A proline, the middle one of three in a short hydrophobic loop, was the most distinctive residue of the site examined on the archaeal preprotein translocase subunit SecB. The site also included a β-strand and neighbouring helices.

Target sequence: MGIKNFELVSIEAKRFAHLGEKFPNIRVDHNSTVTMITPISDKEANFDFRFTSNFVGIGVIKIEGKILYECNAREVAEQWSKTGNLPNEIASEIHTVVMMNCIPESVFLARDLKLPSPIPLPTVQFGKKPPAKPGSGIEVA

Starting minibinder, 66 residues: NEFPKGLKVKASASKKGNTFTFTVVMQKDDDAELSEDEYAEARRYFYSLFKDALKKLDDDDDDDDD

Folding the sequences together gives this model.
Amino acid sequence: MGIKNFELVSIEAKRFAHLGEKFPNIRVDHNSTVTMITPISDKEANFDFRFTSNFVGIGVIKIEGKILYECNAREVAEQWSKTGNLPNEIASEIHTVVMMNCIPESVFLARDLKLPSPIPLPTVQFGKKPPAKPGSGIEVA
Amino acid sequence: NEFPKGLKVKASASKKGNTFTFTVVMQKDDDAELSEDEYAEARRYFYSLFKDALKKLDDDDDDDDD
């Protein structure tokens, strides 16, 4: 893989919805944007990125960061400078690593703000469920 | 692979310029609870959907008009 380093630089998160509001149908748009490419050497480039999780109508999370990526840095930076585009293979790797690192971060931030999870996750149950359900009624006649 | 019972998920992806968008729509029936095994399966399946969505992208993605 061409990914050499990944780091977060800034995190912003907001909840718009009322605390305790229920959301039976939730749409989250996760965006990954390459904002700048800076060659470091012939073999490495720094990619600045912006990740956003938009909880449509109820909140937003924005994460910015940097990726050090092993590539033909001059060629890649030149293409990006001229066209605003990346070769598909590089774009796929960059956006994949952004999503794989930032979506988990957005899960934690969503929990902190009492937003629903931006991806399907179970709710961890603390404390035991009492045996109030009828299915445990062996002892009850 | 199915998602845990009581949770329905749709996912899609698009690319516009230097931006990749991955959309997740989640519909949850009642207060269904997930076991730890169901969570692990849902997470793997979700990342599988994400990677599949990336493979479907061409240079030209599905732009919507605003």
């Amino acid at each position: 893989m061409g990914i050499k380093n990944f780091e977060l630089v800034s995190i912003e998160a907001k909840r718009f919805a009322h605390l305790g509001e229920k959301f039976p149908n939730i749409r989250v748009d996760h965006n990954s944007t390459v904002t700048m490419i800076t060659p470091i050497s012939d073999k490495e480039a720094n990619f600045d990125f912006r990740f956003t999780s938009n909880f449509v109508g109820i909140g937003v999370i924005k994460i910015e960061g940097k990726i050090l990526y092993e590539c033909n840095a001059r060629e890649v930076a030149e293409q990006w400078s001229k066209t605003g585009n990346l070769p598909n293979e590089i774009a796929s790797e960059i956006h994949t690593v952004v999503m794989m690192n930032c979506i988990p971060e957005s899960v934690f931030l969503a929990r902190d703000l009492k937003l629903p999870s931006p991806i399907p996750l179970p709710t961890v149950q603390f404390g035991k469920k009492p045996p109030a359900k009828p299915g445990s009624g062996i002892e009850v006649a | 692979n199915e998602f845990p019972k009581g949770l329905k998920v749709k996912a899609s992806a698009s690319k516009k310029g230097n931006t990749f968008t991955f959309t997740v729509v989640m519909q949850k029936d009642d207060d269904a609870e997930l076991s730890e095994d169901e969570y692990a399966e849902a997470r793997r399946y979700f990342y599988s959907l994400f990677k599949d969505a990336l493979k479907k992208l061409d240079d030209d993605d599905d732009d919507d008009d605003d």

All structures described here, like every gain, loss or unchanged result, were computed rather than measured. Each step applied mutations to the best design so far, initially the starting minibinder. Mutated residues belong to the binder throughout, and their contact partners to the target.

## Step 1: E33P/F46Y/F50N

Loop residue Glu33 and helix residues Phe46 and Phe50 had no assignable contacts, because the starting design could not be placed reliably on the target. The E33P/F46Y/F50N mutant was predicted to bind less avidly than the start and was dropped. It too lacked a reliable placement, leaving the decline unexplained.

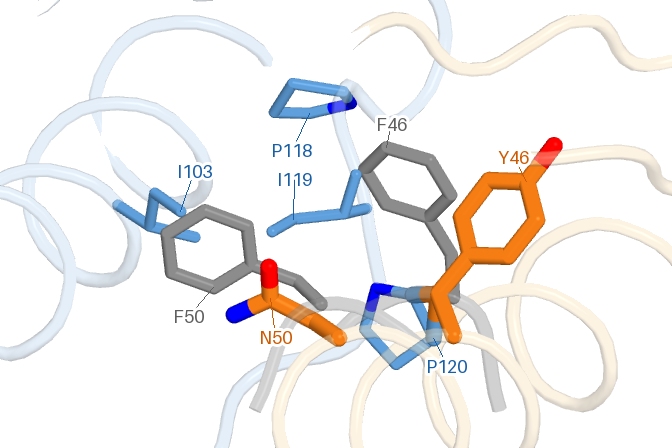
F46Y/F50N near target Ile103, Ile119 and Pro120, with the old binder laid onto the new pose, old side chains gray, new ones orange and target residues blue. In every panel, a dashed line is a polar contact in that particular model; the text goes by what most predictions agree on, which may be fewer bonds.

## Step 2: T19S/F20V

Thr19 and Phe20, in the binder's second strand, likewise had no defined partners. Predicted affinity for the T19S/F20V variant stayed about the same, and the start was retained. Ser19 hydrogen-bonded to target Asn31, Ser32 and Thr33, while Val20 paired with the Ser32 backbone and rested against His95. These contacts brought no evident advantage.

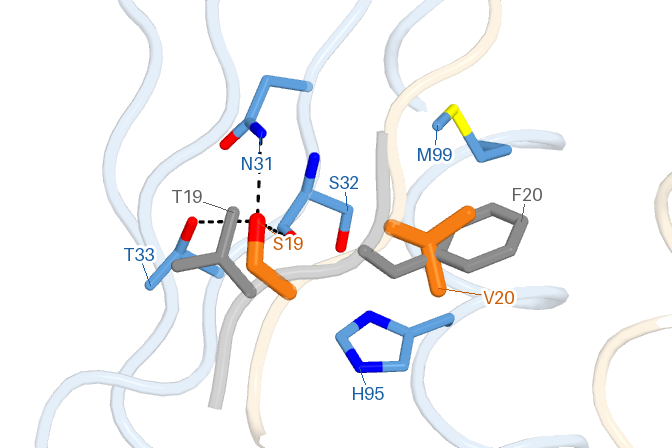
T19S/F20V beside target Asn31, Ser32, Thr33 and His95.

## Step 3: F22K/L54M/D59E

Strand residue Phe22 and helix residues Leu54 and Asp59 had no established contacts. In the model, the F22K/L54M/D59E form performed worse than the start and was discarded. No clear binding mode emerged, although a charge in place of an aromatic ring may have disturbed hydrophobic packing.

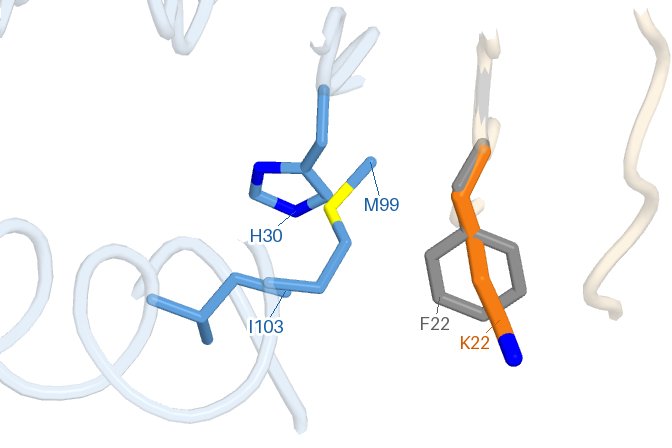
F22K near target His30, Met99 and Ile103.

## Step 4: F22I/Y39W/D59R

Like Phe22 and Asp59, helix residue Tyr39 had no known partner. Set against the start, the F22I/Y39W/D59R variant was predicted to bind tighter, and it became the best design so far.

Ile22 paired with the backbone of target His30 and contacted Met99, Trp39 lay against Pro120, Leu121 and Pro122, and Arg59 made no lasting contact. A broad indole suits the nonpolar faces of proline rings, making Trp39 a plausible contributor, but the mutations were not tested separately.

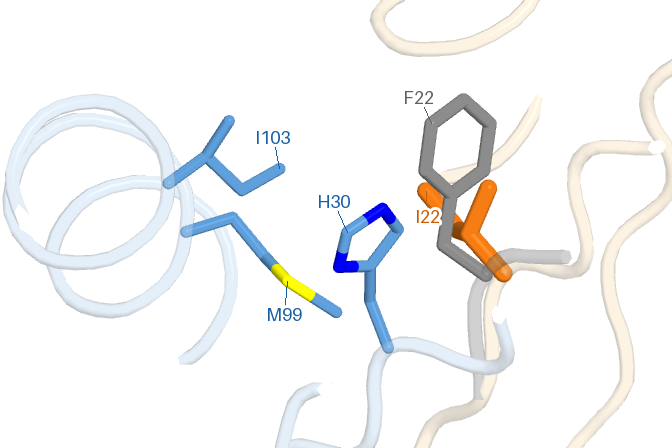
F22I near target His30, Met99 and Ile103.

## Step 5: T19E/F20L/W39Y

Thr19 hydrogen-bonded to target Thr33, Phe20 paired with Ser32 and touched His95 and Met99, and Trp39 covered the proline loop. The T19E/F20L/W39Y mutant was expected to bind less avidly than the step 4 design and was rejected. It had no dependable pose, perhaps because the smaller side chains at 20 and 39 buried less surface.

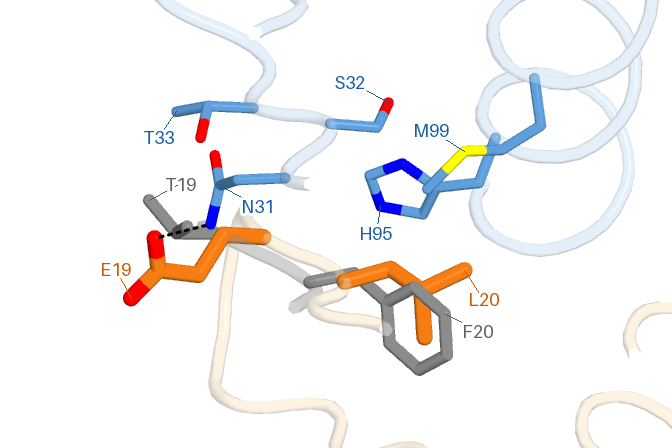
T19E/F20L beside target Thr33, His95 and Met99.

## Step 6: Q27H/F50Y

Gln27 leaned on target Asn25, and Phe50 on Met99, Met100 and Ile103. Predicted affinity for the Q27H/F50Y variant went down, so it was set aside. Its placement was uncertain, but a tyrosine hydroxyl would probably be costly to bury in that nonpolar patch.

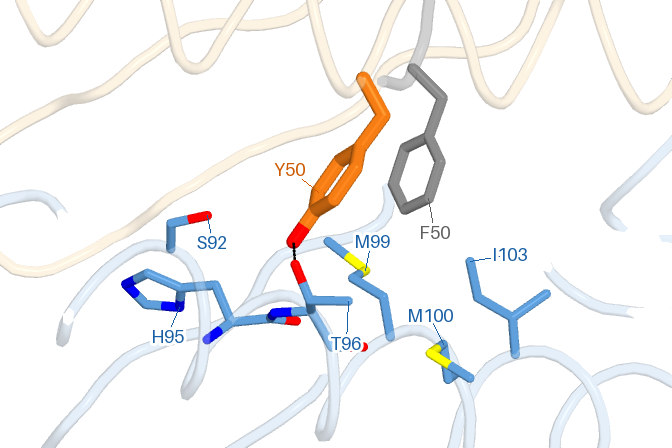
F50Y among target Thr96, Met99, Met100 and Ile103.

## Step 7: W39E/L57Y

Trp39 spanned target Pro120 to Pro122, while Leu57 touched Ser92. The W39E/L57Y form was computed to perform far worse than the best design so far and was abandoned. It could not be positioned reliably. Glutamate likely offered the prolines little to replace the indole, though Tyr57 may also have mattered.

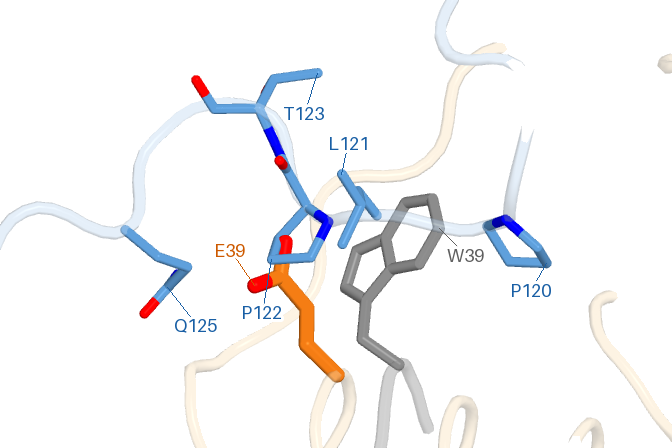
W39E, with the variant laid onto the earlier design's pose, near target Pro120, Leu121 and Pro122.

## Step 8: V24F/E36D/F46L

Val24 paired with the backbone of target Val28, Phe46 contacted Ile119 and Pro120, and Glu36 had no persistent partner. Compared with the best design so far, the V24F/E36D/F46L variant was predicted to bind more weakly and was not kept. Its contacts were unresolved; crowding at 24 and loss of the ring at 46 were both possible causes.

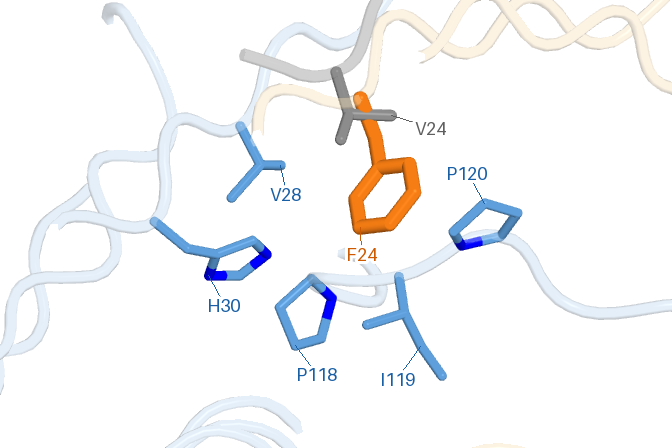
V24F near target Val28, His30 and Pro118 to Pro120.

## Step 9: T21G/T23M/Y47W

Thr21 hydrogen-bonded to target Asn31, Thr23 bonded to Asp29 and touched Arg27, and Tyr47 grazed Ile119. The T21G/T23M/Y47W mutant was expected to bind much as the step 4 design did, and did not replace it.

Gly21 only brushed His30 and Asn31, and Met23 kept just the Arg27 contact, but Trp47 reached Met100 and binder Thr19 settled against Asn31. New packing may have offset the lost hydrogen bonds.

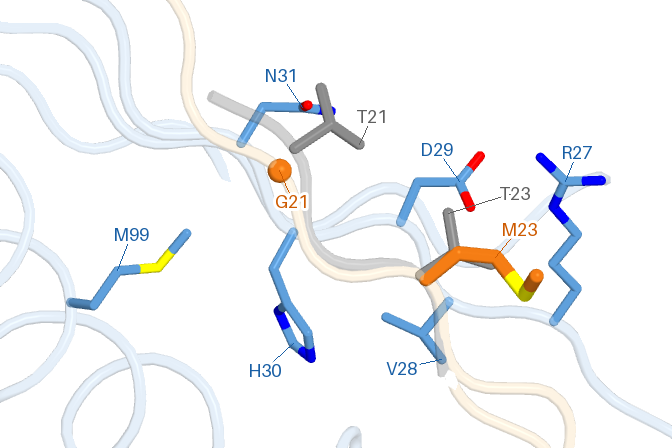
T21G/T23M along target Arg27 to Asn31.

## Step 10: K28Y/E36D/F46L

Lys28 shared a backbone hydrogen bond with target Pro24, Glu36 was unengaged, and Phe46 met Ile119 and Pro120. Predicted affinity for the K28Y/E36D/F46L variant fell sharply, and it was discarded. No credible pose remained. Step 8 had also carried E36D/F46L, which cast suspicion on the loss of Phe46 without isolating it.

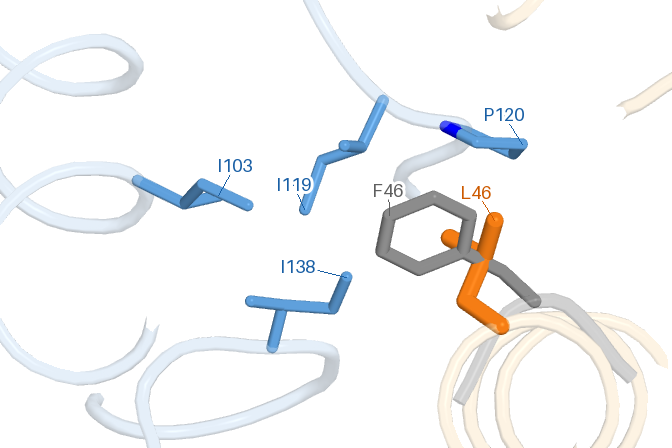
F46L near target Ile103, Ile119 and Pro120.

## Step 11: E36Q/D66M

Neither Glu36 in the helix nor Asp66 at the C-terminus touched the target consistently. The E36Q/D66M form performed worse in the model than the best design so far and was dropped. Both mutations removed negative charge, but neither new residue engaged the target, so contacts did not explain the result.

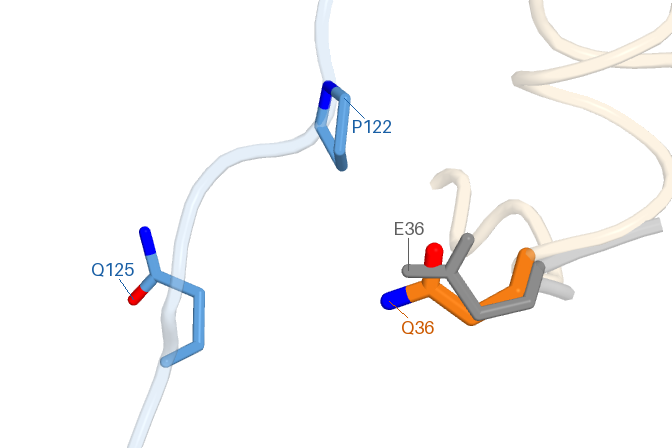
E36Q with target Pro122 and Gln125.

## Step 12: M26V/K28V/F50Y

Met26 paired with target Ile26 and reached Pro118, Ile119 and Pro120. Lys28 paired with Pro24, and Phe50 sat on Met99, Met100 and Ile103. Relative to the best design so far, the M26V/K28V/F50Y variant was predicted to bind more weakly and was rejected.

Both valines preserved the backbone bonds, but Val26 fell short of the proline loop and Tyr50 retained only Ile103. The loss therefore seemed to lie in side-chain packing.

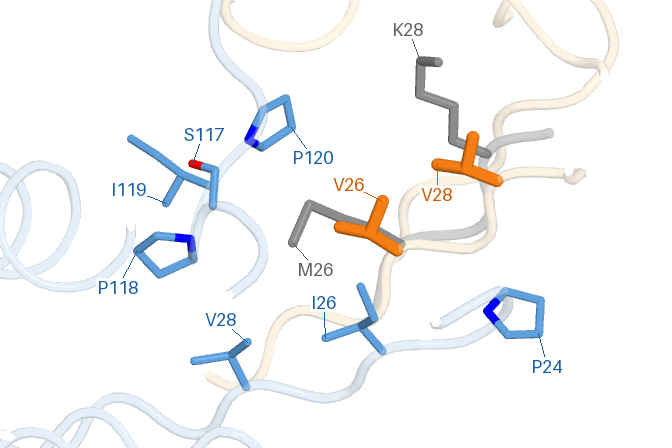
M26V/K28V near target Pro24, Ile26 and Pro118 to Pro120.

## Step 13: V24D/W39R

Val24 lay paired with target Val28, and Trp39 rested on the proline loop. The V24D/W39R mutant was expected to bind far less avidly than the best design so far and was set aside. It lacked a defined binding mode, plausibly because both mutations brought charge to hydrophobic surfaces.

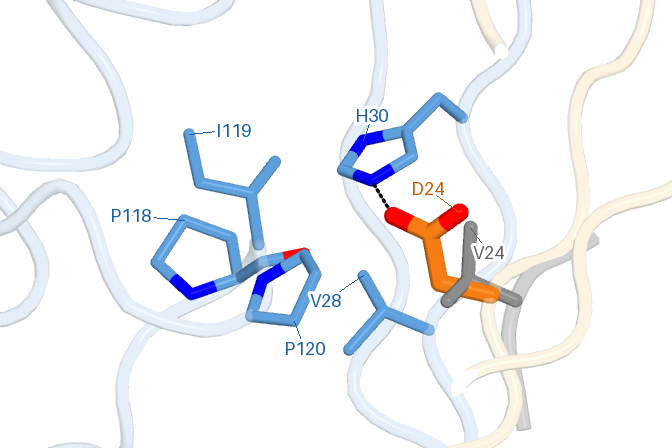
V24D near target Val28, His30 and Ile119.

## Step 14: V24W/W39L/L57M

Val24 bonded to target Val28, Trp39 contacted Pro120 to Pro122, and Leu57 met Ser92. Predicted affinity for the V24W/W39L/L57M variant dropped steeply, and it was not retained. Its pose was unreliable. Tryptophan may have been too bulky at 24, and leucine too small to cover the loop from 39.

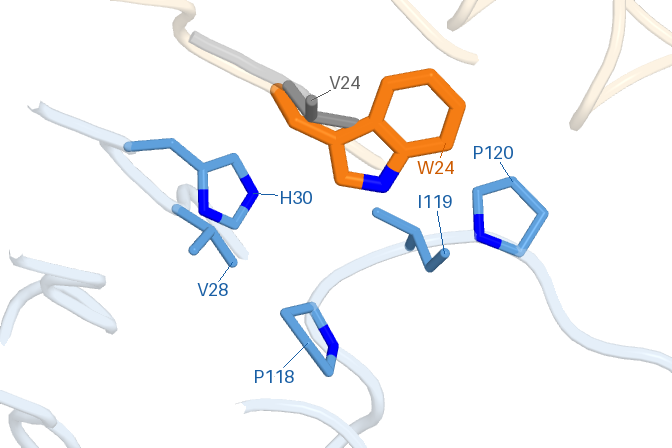
V24W near target Val28, His30 and Pro120.

## Step 15: N18Y/L54Q

Loop residue Asn18 hydrogen-bonded to the backbone of target Val34 and touched Trp80, while Leu54 contacted Thr96. The N18Y/L54Q form was modelled to perform far worse than the best design so far and was discarded. New contacts could not be assigned. Tyrosine probably could not reproduce the asparagine's compact hydrogen bonding, and glutamine may have been too polar at 54.

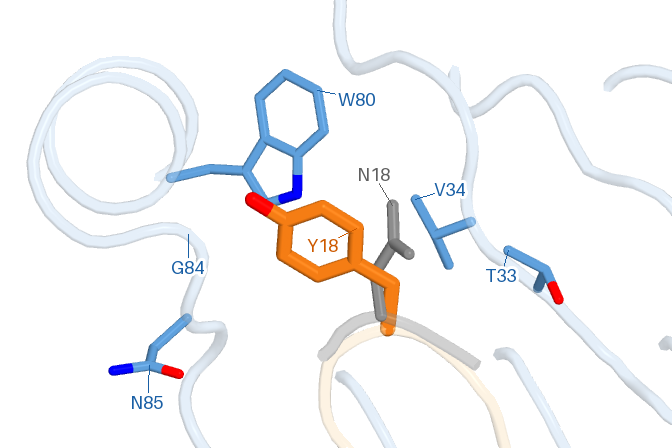
N18Y beside target Thr33, Val34 and Trp80.

## Step 16: F20L/L57R

Phe20 paired with target Ser32 and lay against His95 and Met99; Leu57 also touched Ser32. Versus the best design so far, the F20L/L57R variant was predicted to bind far more weakly and was dropped. No trustworthy placement was found. Since valine at 20 had been tolerated in step 2, albeit in another background, the charge at 57 may have been the greater burden.

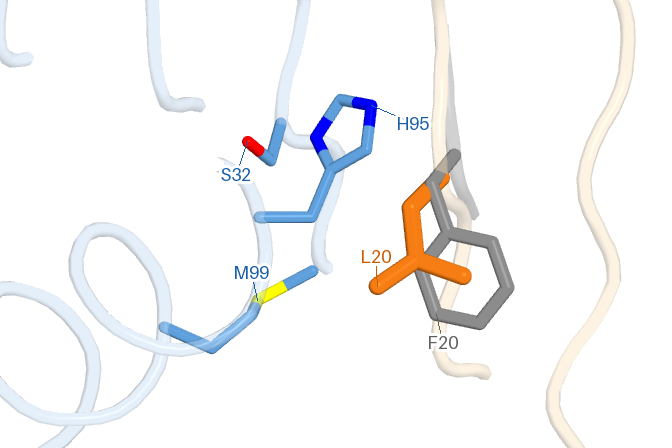
F20L beside target Ser32, His95 and Met99.

## Step 17: R43A/F46R/L57R

Along the binder helix, Arg43 touched target Leu121, Phe46 touched Ile119 and Pro120, and Leu57 touched Ser92. The R43A/F46R/L57R mutant was expected to bind much less avidly than the step 4 design, which stood. The mutant had no settled pose, possibly because alanine removed packing while the new arginines put charge on a largely nonpolar helix face.

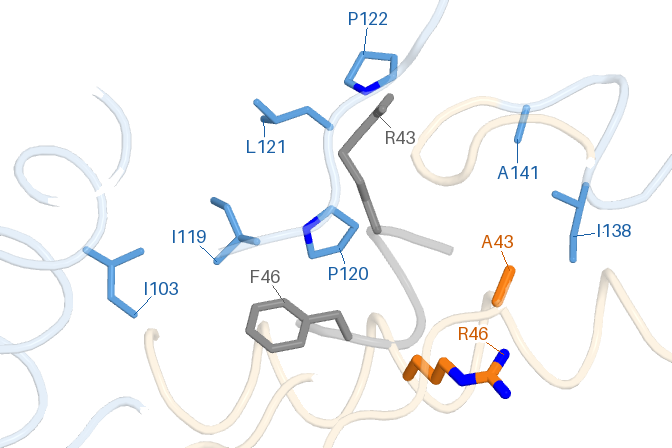
R43A/F46R near target Ile103 and Ile119 to Pro122.

## Step 18: I22F/F50I

Ile22 paired with target His30 and touched Met99, while Phe50 contacted Met99, Met100 and Ile103. Predicted affinity for the I22F/F50I variant rose greatly, making it the best design so far.

Phe22 kept the backbone bond and now packed against His30, whereas Ile50 touched only Met100. Elsewhere, binder Val24, Tyr47 and Lys51 gained packing with target Val28, Ile103 and Met100, respectively, and binder Val9 left Pro120. Phe22 had already been present in the poorly placed start, so its value probably depended on context. Exchanging the large and small side chains may have let strand and helix seat more closely together on the target.

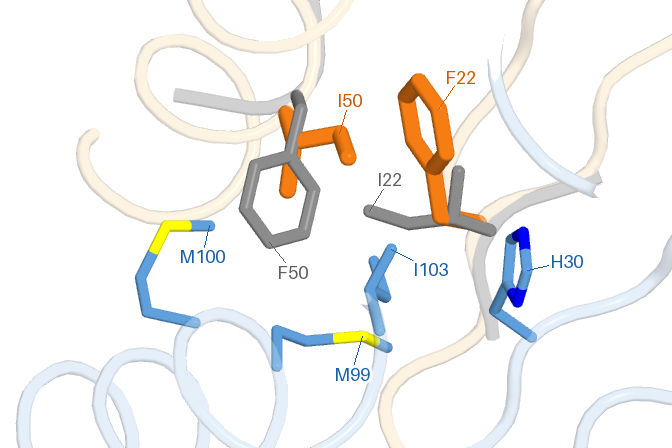
I22F/F50I among target His30, Met99, Met100 and Ile103.

## The resulting design

The step 18 variant was the best overall and was predicted to bind far better than the start, with a confidently modelled interface. Its net mutations were Y39W/F50I/D59R.

Final sequence: NEFPKGLKVKASASKKGNTFTFTVVMQKDDDAELSEDEWAEARRYFYSLIKDALKKLDRDDDDDDD

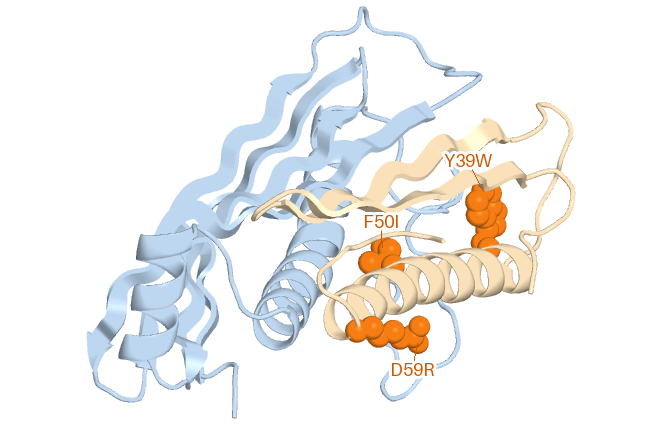
The whole final complex, with the target pale blue, the binder pale orange and side chains that differ from the start as orange spheres.

The predictions favored a binder whose residues 18 to 26 paired, backbone to backbone, with the target strand from Val34 to Ile26. The preferred side chains were a compact amide at 18, aromatic rings at 20 and 22, a small hydrophobic group at 24, and a methionine at 26 long enough to reach the proline loop. Threonines at 19, 21 and 23 added hydrogen bonds, though some replacements appeared tolerable.

On the binder helix, the models favored tryptophan at 39, arginine at 43 and phenylalanine at 46 around target Pro120. They also favored isoleucine at 50 against Met100, in combination with Phe22, and leucines at 54 and 57 against the target helix. Although mutations were only tested in groups, the predictions argued against bulk or charge at 24, smaller or charged residues at 39 and 46, polar groups at 50 and 54, and arginine at 57.